User: My target is a phage-related protein, possibly one domain of it: MLEDLLTDFNTVKPQSRLIPKCTIVKVKMTIKPGGYENWFTKSYATGSIYLNAEFIVTEGPYAKRKIFQVIGIKSGKASVEGDTWGESGRSMLRSILESARNIHAHDTSEKAVIARKINSIADFNGLEFTAKVGIEADSRYGDRNRITAVVTPEQNNSIESDWVPF

The starting design is an 85-residue minibinder: RIDLKIFNIEDNEDFKELLKEVEEMAEEVKEALKSEDPEELVVRHDIRIDERFESFAKENQLDGEEKKKYEDLIKLYFKELVEDN

In silico complex, binder last:
Amino acid sequence: MLEDLLTDFNTVKPQSRLIPKCTIVKVKMTIKPGGYENWFTKSYATGSIYLNAEFIVTEGPYAKRKIFQVIGIKSGKASVEGDTWGESGRSMLRSILESARNIHAHDTSEKAVIARKINSIADFNGLEFTAKVGIEADSRYGDRNRITAVVTPEQNNSIESDWVPF
Amino acid sequence: RIDLKIFNIEDNEDFKELLKEVEEMAEEVKEALKSEDPEELVVRHDIRIDERFESFAKENQLDGEEKKKYEDLIKLYFKELVEDN
Repeated sequence: MLEDLLTDFNTVKPQSRLIPKCTIVKVKMTIKPGGYENWFTKSYATGSIYLNAEFIVTEGPYAKRKIFQVIGIKSGKASVEGDTWGESGRSMLRSILESARNIHAHDTSEKAVIARKINSIADFNGLEFTAKVGIEADSRYGDRNRITAVVTPEQNNSIESDWVPF
Repeated sequence: RIDLKIFNIEDNEDFKELLKEVEEMAEEVKEALKSEDPEELVVRHDIRIDERFESFAKENQLDGEEKKKYEDLIKLYFKELVEDN
């Protein structure tokens, strides 16, 4: 009954303060030291290894917003059959390097190979890159923003990129 | 094995509430471990325990060695609950 829906607005949730899903933002990342081999954290329950990352939006209408996110490194359940969770986390870190260092994802040049290497996990601290934000539902702890994709340079922009002296 | 009564903290209402939350999270983790992709939920609960403990410590003015003692206790308790069959 429409009239019931329009007479008592206590029946609906307040408008979300989260960054809307599918929003593109520029972020700066920081990895919090975890105490397992300095930068990592080890799950008490499973032995899974992960990073605790913080992303701060640097510009635009959502500037100064913080996004906290786990980046999986190695599943405690990993076997010879694989580690999808760890591979996903490590692929995200690769994409962050590519976005921050302006490397195309399929670039196999020597410059690109070097750009995808780090000397320490601390090398990620202060990196700035472009990300797509989503919303992760959580019935226990409330909904949270999450980085759902890292925006890397597109291959189809190669002609325009060739004109820019970088 | 951890004997909680030797720490004389069983009468703290904030601590009892924390233990209840840890017990609930342990049950959720045990259920998640039966699934194909438990890692994200398990890690989220680890992080939530850390966050909840920090709130408890702040509310009870715990710091230094005493805070670390309680933190180690809660994490060990959680681990034992998850591993208990």

How does it sit?

Expert: All structures and binding effects here are predicted; none are measured. The binder's helix 2 supplies most of the interface, with Val43 and Ile47 against the target's strand residues Tyr50 and Val70, and Glu39 and Glu40 beside target Trp85. From helix 1, Glu24 and Glu28 pair with target Arg140. From helix 3, Lys75 reaches target Tyr44.

User: What happens with the binder mutations Ser35Glu, Glu40Tyr and Val42Leu?

Expert: The design ranks lower than the start. It has no reliable docked position, so its contacts are unknown. Originally, Ser35's backbone hydrogen-bonds to target Lys77, Glu40 to target Trp85, and Val42 rests against target Thr46. Larger side chains may crowd these sites.

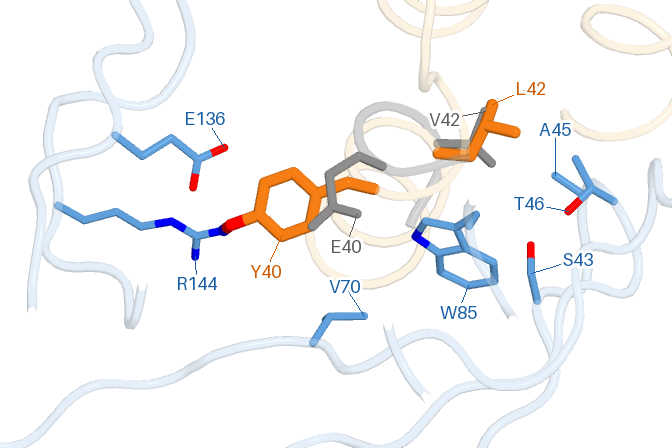
Glu40Tyr and Val42Leu near target Thr46, Val70 and Trp85, with old side chains gray, new ones orange and target residues blue. Each close-up shows one of several predicted models, with close polar atoms joined by dashes; some don't hold up in repeat predictions, and the text doesn't count them.

User: And Glu40Ala with Val42Arg?

Expert: This also scores below the start, again with uncertain placement. Alanine cannot accept the hydrogen bond from target Trp85, and arginine puts a long, charged group where valine meets target Thr46. Either could be responsible.

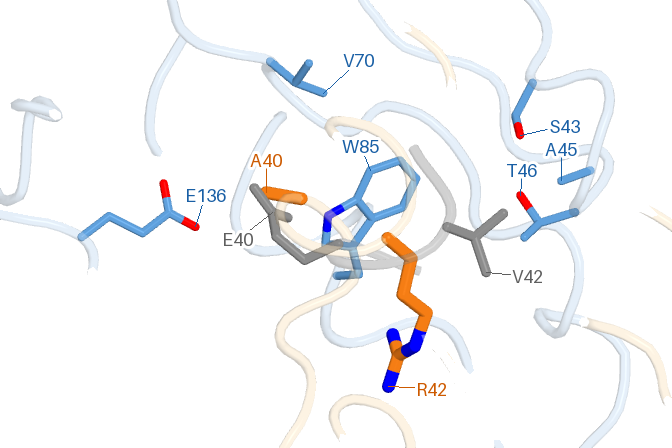
Val42Arg and Glu40Ala near target Thr46, Val70 and Trp85.

User: What about Leu33Asn and Lys75Ala?

Expert: The ranking is essentially unchanged, so the start remains the current lead. Leu33, in helix 1, only grazes target Thr46, and asparagine finds no lasting partner. Ala75 loses lysine's hydrogen bond to target Tyr44 but still touches it. Binder Lys79 gains contact with target Tyr44 and Ala45, perhaps compensating.

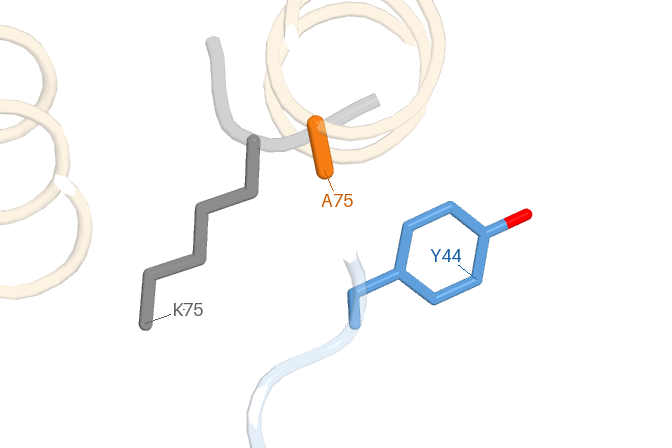
Lys75Ala beside target Tyr44.

User: How do Glu39Asp and Val43Ala fare?

Expert: They are predicted to improve binding greatly, and this design becomes the current lead. Asp39 keeps the contacts with target Ser75 and Trp85 and adds a hydrogen bond to target Ser48. Ala43 gives up target Trp85 but still meets Tyr50 and Val70. Binder Glu28 also gains a hydrogen bond to target Tyr141. Shorter side chains may let helix 2 seat better, though neither mutation can be credited alone.

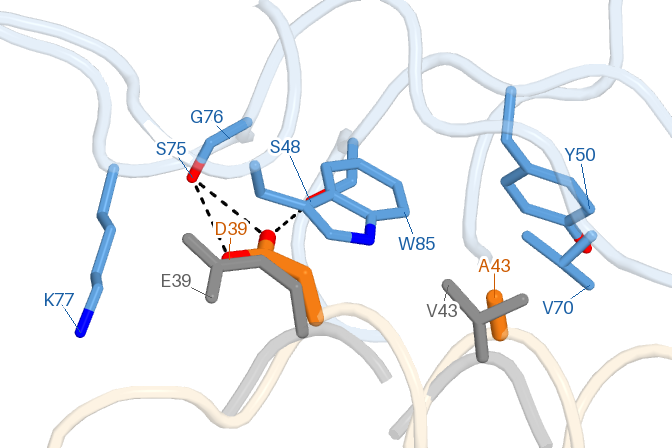
Glu39Asp and Val43Ala among target Ser48, Tyr50, Val70, Ser75 and Trp85.

User: Suppose that lead takes Glu40Met and Ala43Ser.

Expert: It ranks far lower, and its docking becomes uncertain. In the lead, Glu40 hydrogen-bonds to target Trp85 and forms a salt bridge with target Arg146, a role methionine cannot fill. Serine brings a hydroxyl to the largely nonpolar patch at target Tyr50 and Val70, where burying it may be costly.

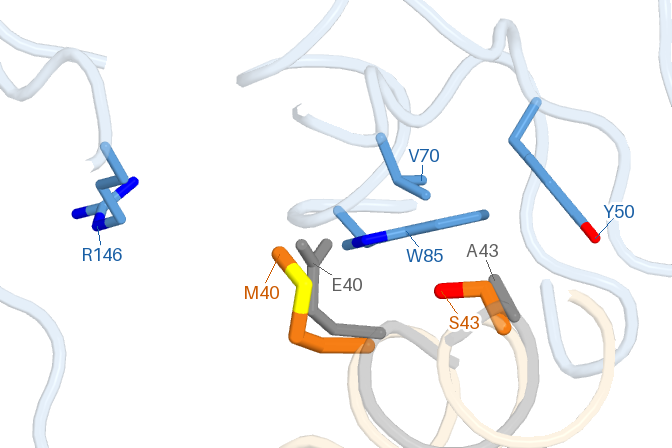
Ala43Ser and Glu40Met near target Tyr50, Val70, Trp85 and Arg146.

User: What do Glu24Tyr and Val42Arg do?

Expert: They are expected to reduce affinity sharply, with no dependable binding arrangement. Tyrosine cannot keep Glu24's salt bridge to target Arg140. Arg42 again appears in a design that docks poorly, suggesting it fits badly by target Thr46, although it never appears alone.

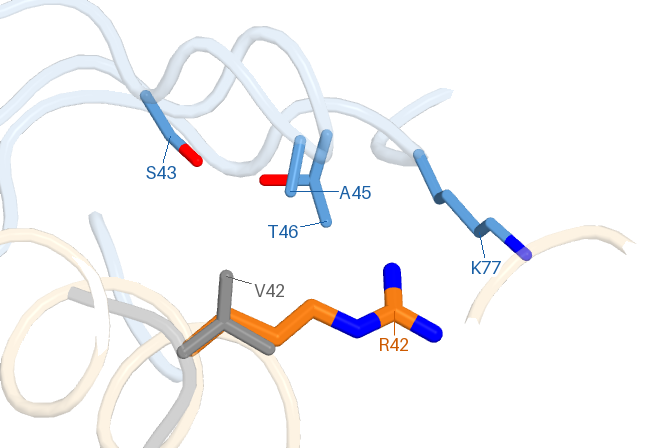
Val42Arg near target Ser43, Ala45, Thr46 and Lys77.

User: And Arg48Gln with Asp50Ser, both in helix 2?

Expert: That design scores below the current lead. Gln48 still lies against target Tyr141 but loses arginine's salt bridge to target Asp138. Ser50 drops aspartate's hydrogen bond and contact with target Tyr44. Those losses plausibly outweigh the removal of a positive charge near target Arg144.

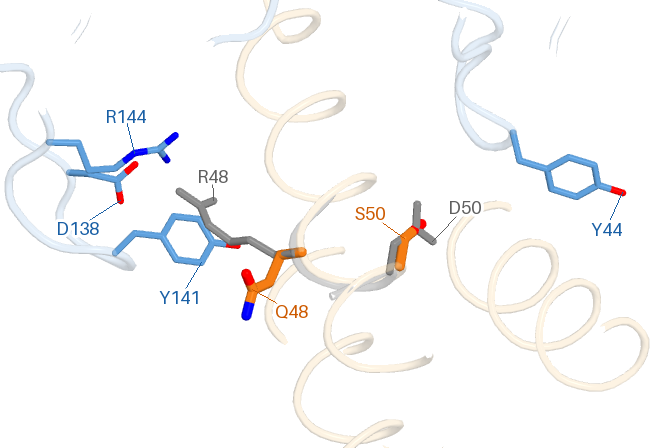
Arg48Gln and Asp50Ser with target Tyr44, Asp138, Tyr141 and Arg144.

User: How about Asp46Thr and Lys75Arg?

Expert: Binding is predicted to be severely impaired, and the placement is unreliable. In the lead, Asp46 hydrogen-bonds to target Ser43 and Tyr50, and Lys75 to target Tyr44. Neutral, branched threonine may be unable to stand in for the carboxylate, but this pair cannot separate the effects.

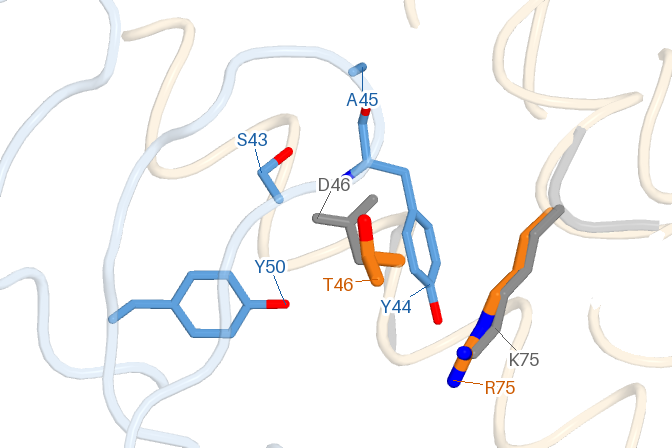
Asp46Thr and Lys75Arg, laid onto the earlier design's pose, near target Ser43, Tyr44 and Tyr50.

User: What comes of Glu28Asn and Arg44Leu?

Expert: The design scores about level with the lead and is not kept. Asn28 loses the salt bridge to target Arg140 but hydrogen-bonds to it and to target Tyr141, while binder Glu31 picks up the charge pairing. Leu44 trades a salt bridge with target Glu136 for contact with target Val70, and removes a like charge near target Arg144 and Arg146. Gains and losses seem to cancel.

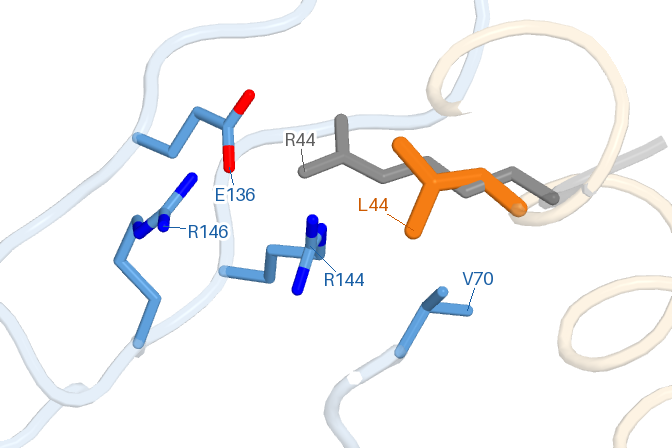
Arg44Leu among target Val70, Glu136, Arg144 and Arg146.

User: What about Asp46Glu with Lys79Ala?

Expert: This ranks higher and becomes the current lead. The longer Glu46 preserves the hydrogen bonds to target Ser43 and Tyr50. Where Lys79 only brushes target Tyr44, alanine nestles against it and target Ala45, and binder Leu76 joins in. Helix 3 may fit this target loop more snugly, though both mutations could contribute.

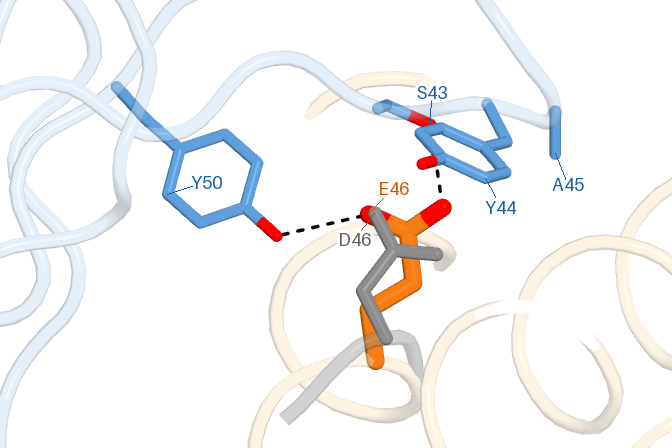
Asp46Glu near target Ser43, Tyr44, Ala45 and Tyr50.

User: From there, Glu40Lys and Asp72Gln?

Expert: These are expected to reduce affinity. Lys40 still touches target Trp85 but loses the hydrogen bond to it and the salt bridge to target Arg146. Gln72, in helix 3, hydrogen-bonds to target Tyr44, which aspartate hardly reaches. That gain apparently fails to offset the charge reversal.

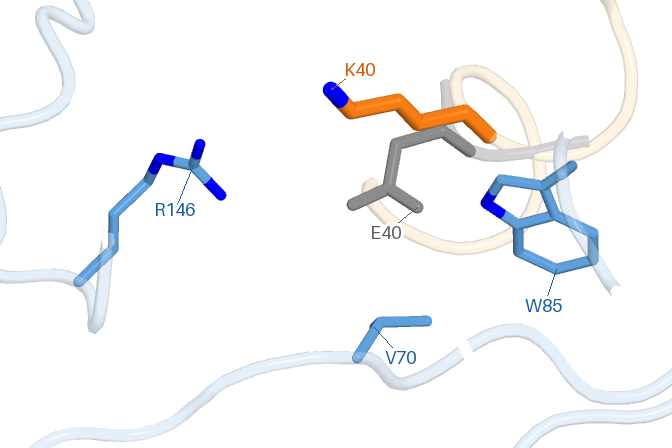
Glu40Lys near target Val70, Trp85 and Arg146.

User: And Met25Trp with Ile47Thr?

Expert: The design ranks lower than the lead. In helix 1, Trp25 exchanges methionine's packing against target Tyr141 for a hydrogen bond. Thr47 likewise hydrogen-bonds to target Asn52 in place of isoleucine's packing against target Tyr50 and Asn52. Binder Glu46 also loses its bond to target Tyr50. The new polar contacts may not repay the lost nonpolar ones.

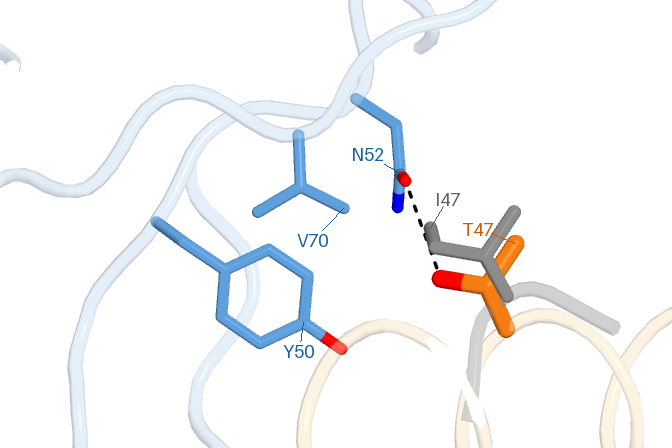
Ile47Thr near target Tyr50, Asn52 and Val70.

User: What happens with Asp37Lys, Arg48Glu and Lys75His?

Expert: It scores far below the lead. Lys37, in the loop before helix 2, loses aspartate's salt bridge to target Lys77. Glu48 abandons target Asp138 for Arg140 and a hydrogen bond to Tyr141, while binder Glu24 loses its own pairing with target Arg140. His75 stays against target Tyr44, so the charge reversals are the likelier cause.

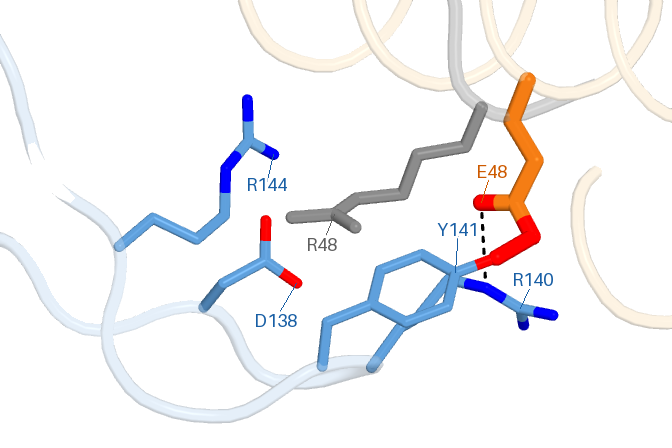
Arg48Glu among target Asp138, Arg140, Tyr141 and Arg144.

User: How do Glu40His and Asp72Leu compare?

Expert: They are predicted to impair binding. His40 keeps a hydrogen bond to target Trp85 and touches target Val70, but lacks the salt bridge to target Arg146. Leu72 gains contact with target Tyr44. The result suggests that charge matters at binder position 40, beyond hydrogen bonding.

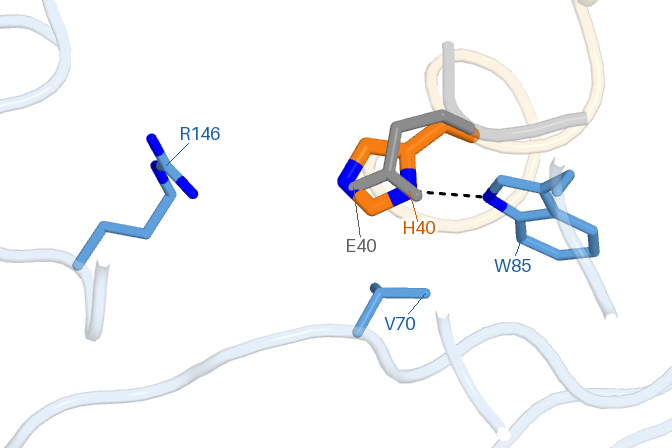
Glu40His near target Val70, Trp85 and Arg146.

User: And Arg1Lys with Lys75Arg?

Expert: The ranking holds about steady, and the lead stays. Neither residue at the binder's N-terminus engages the target, and Arg75 leans on target Tyr44 as lysine does. This tolerance points toward Asp46Thr as the cause of the earlier drop, although the lead has since changed.

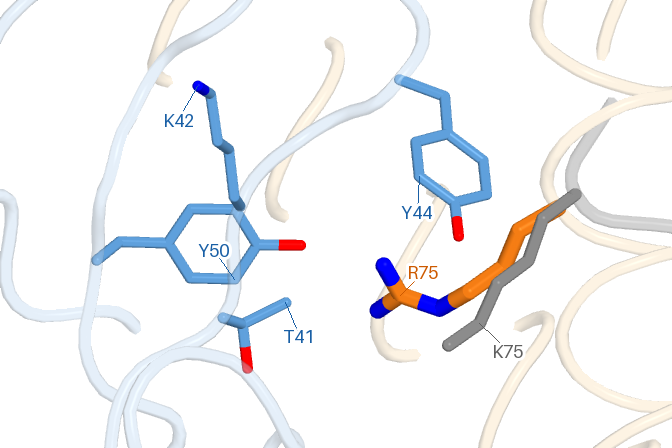
Lys75Arg near target Thr41, Lys42, Tyr44 and Tyr50.

User: What about Ala43Arg, Glu51Gln and Leu76Ala?

Expert: That design ranks much lower, with no trustworthy docked structure. Arginine probably overfills alanine's site against target Tyr50 and Val70. Gln51, in helix 2, cannot keep glutamate's salt bridge to target Arg144, and Ala76 offers target Tyr44 less surface than leucine. Any of these may contribute.

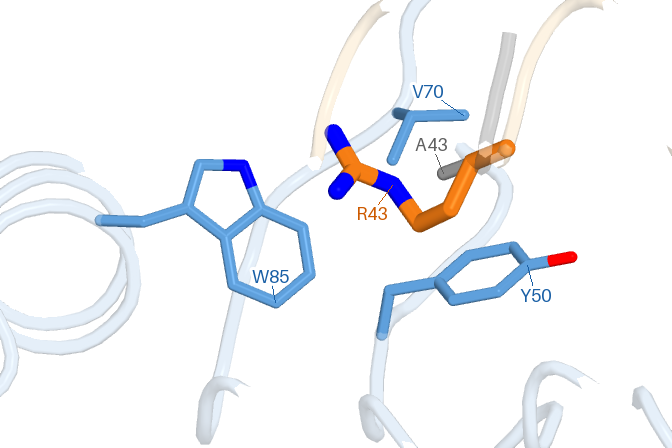
Ala43Arg near target Tyr50, Val70 and Trp85.

User: And His45Tyr, Ile47Val and Asp72His?

Expert: Together they are expected to enhance affinity, giving a new lead. Tyr45 lies against target Tyr141, which histidine only skims. Val47 loses target Tyr50 but stays nonpolar against target Asn52. His72 contacts target Tyr44 and hydrogen-bonds to it, where aspartate makes little contact. Added rings beside these target tyrosines may explain the gain, despite binder Glu24 losing its salt bridge to target Arg140.

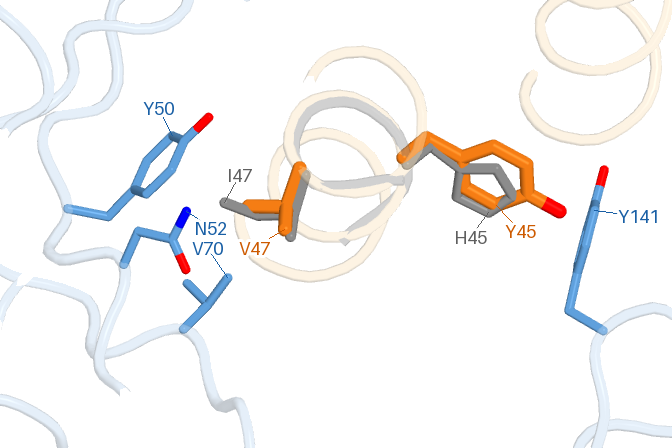
Ile47Val and His45Tyr near target Tyr50, Asn52, Val70 and Tyr141.

User: Which design is best overall?

Expert: That one, which carries Glu39Asp, Val43Ala, His45Tyr, Asp46Glu, Ile47Val, Asp72His and Lys79Ala. It ranks far higher than the start, and its interface is confidently predicted: RIDLKIFNIEDNEDFKELLKEVEEMAEEVKEALKSEDPDELVARYEVRIDERFESFAKENQLDGEEKKKYEHLIKLYFAELVEDN

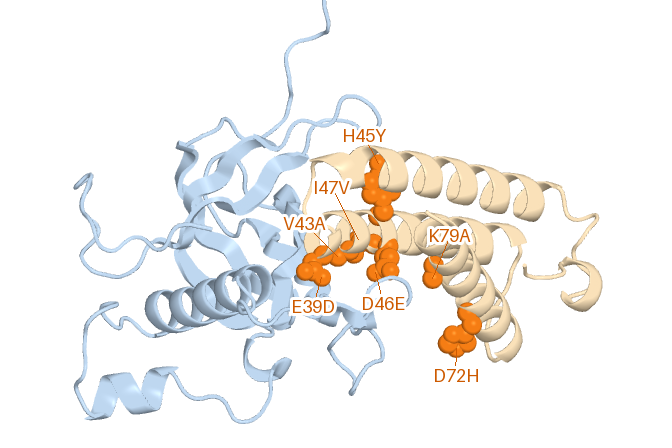
The final complex, with the target pale blue, the binder pale orange and side chains that differ from the start as orange spheres.

User: So what does this target want from a binder?

Expert: Since mutations came in groups, single-position preferences are inferences. The predictions favor a helix 2 with compact nonpolar residues: Ala43 against target Tyr50 and Val70, Val42 at target Thr46, and Val47 at target Asn52. They favor carboxylates around these, with Asp39 at target Ser75, Glu40 at target Trp85, and Glu46 at target Ser43 and Tyr50.

Complementary charges border that core. Binder Glu28, Asp37, Arg48 and Glu51 pair with target Arg140, Lys77, Asp138 and Arg144, respectively. The target's loop tyrosines appear to reward close packing: Tyr141 from binder Tyr45, and Tyr44 from binder His72, Leu76 and a small Ala79. Binder positions 28, 44 and 75 show some tolerance.

The predictions argue against bulk at binder positions 42 and 43, polar side chains at 43 and 47, and giving up the negative charge at 37, 40 or 46 or the positive charge at 48.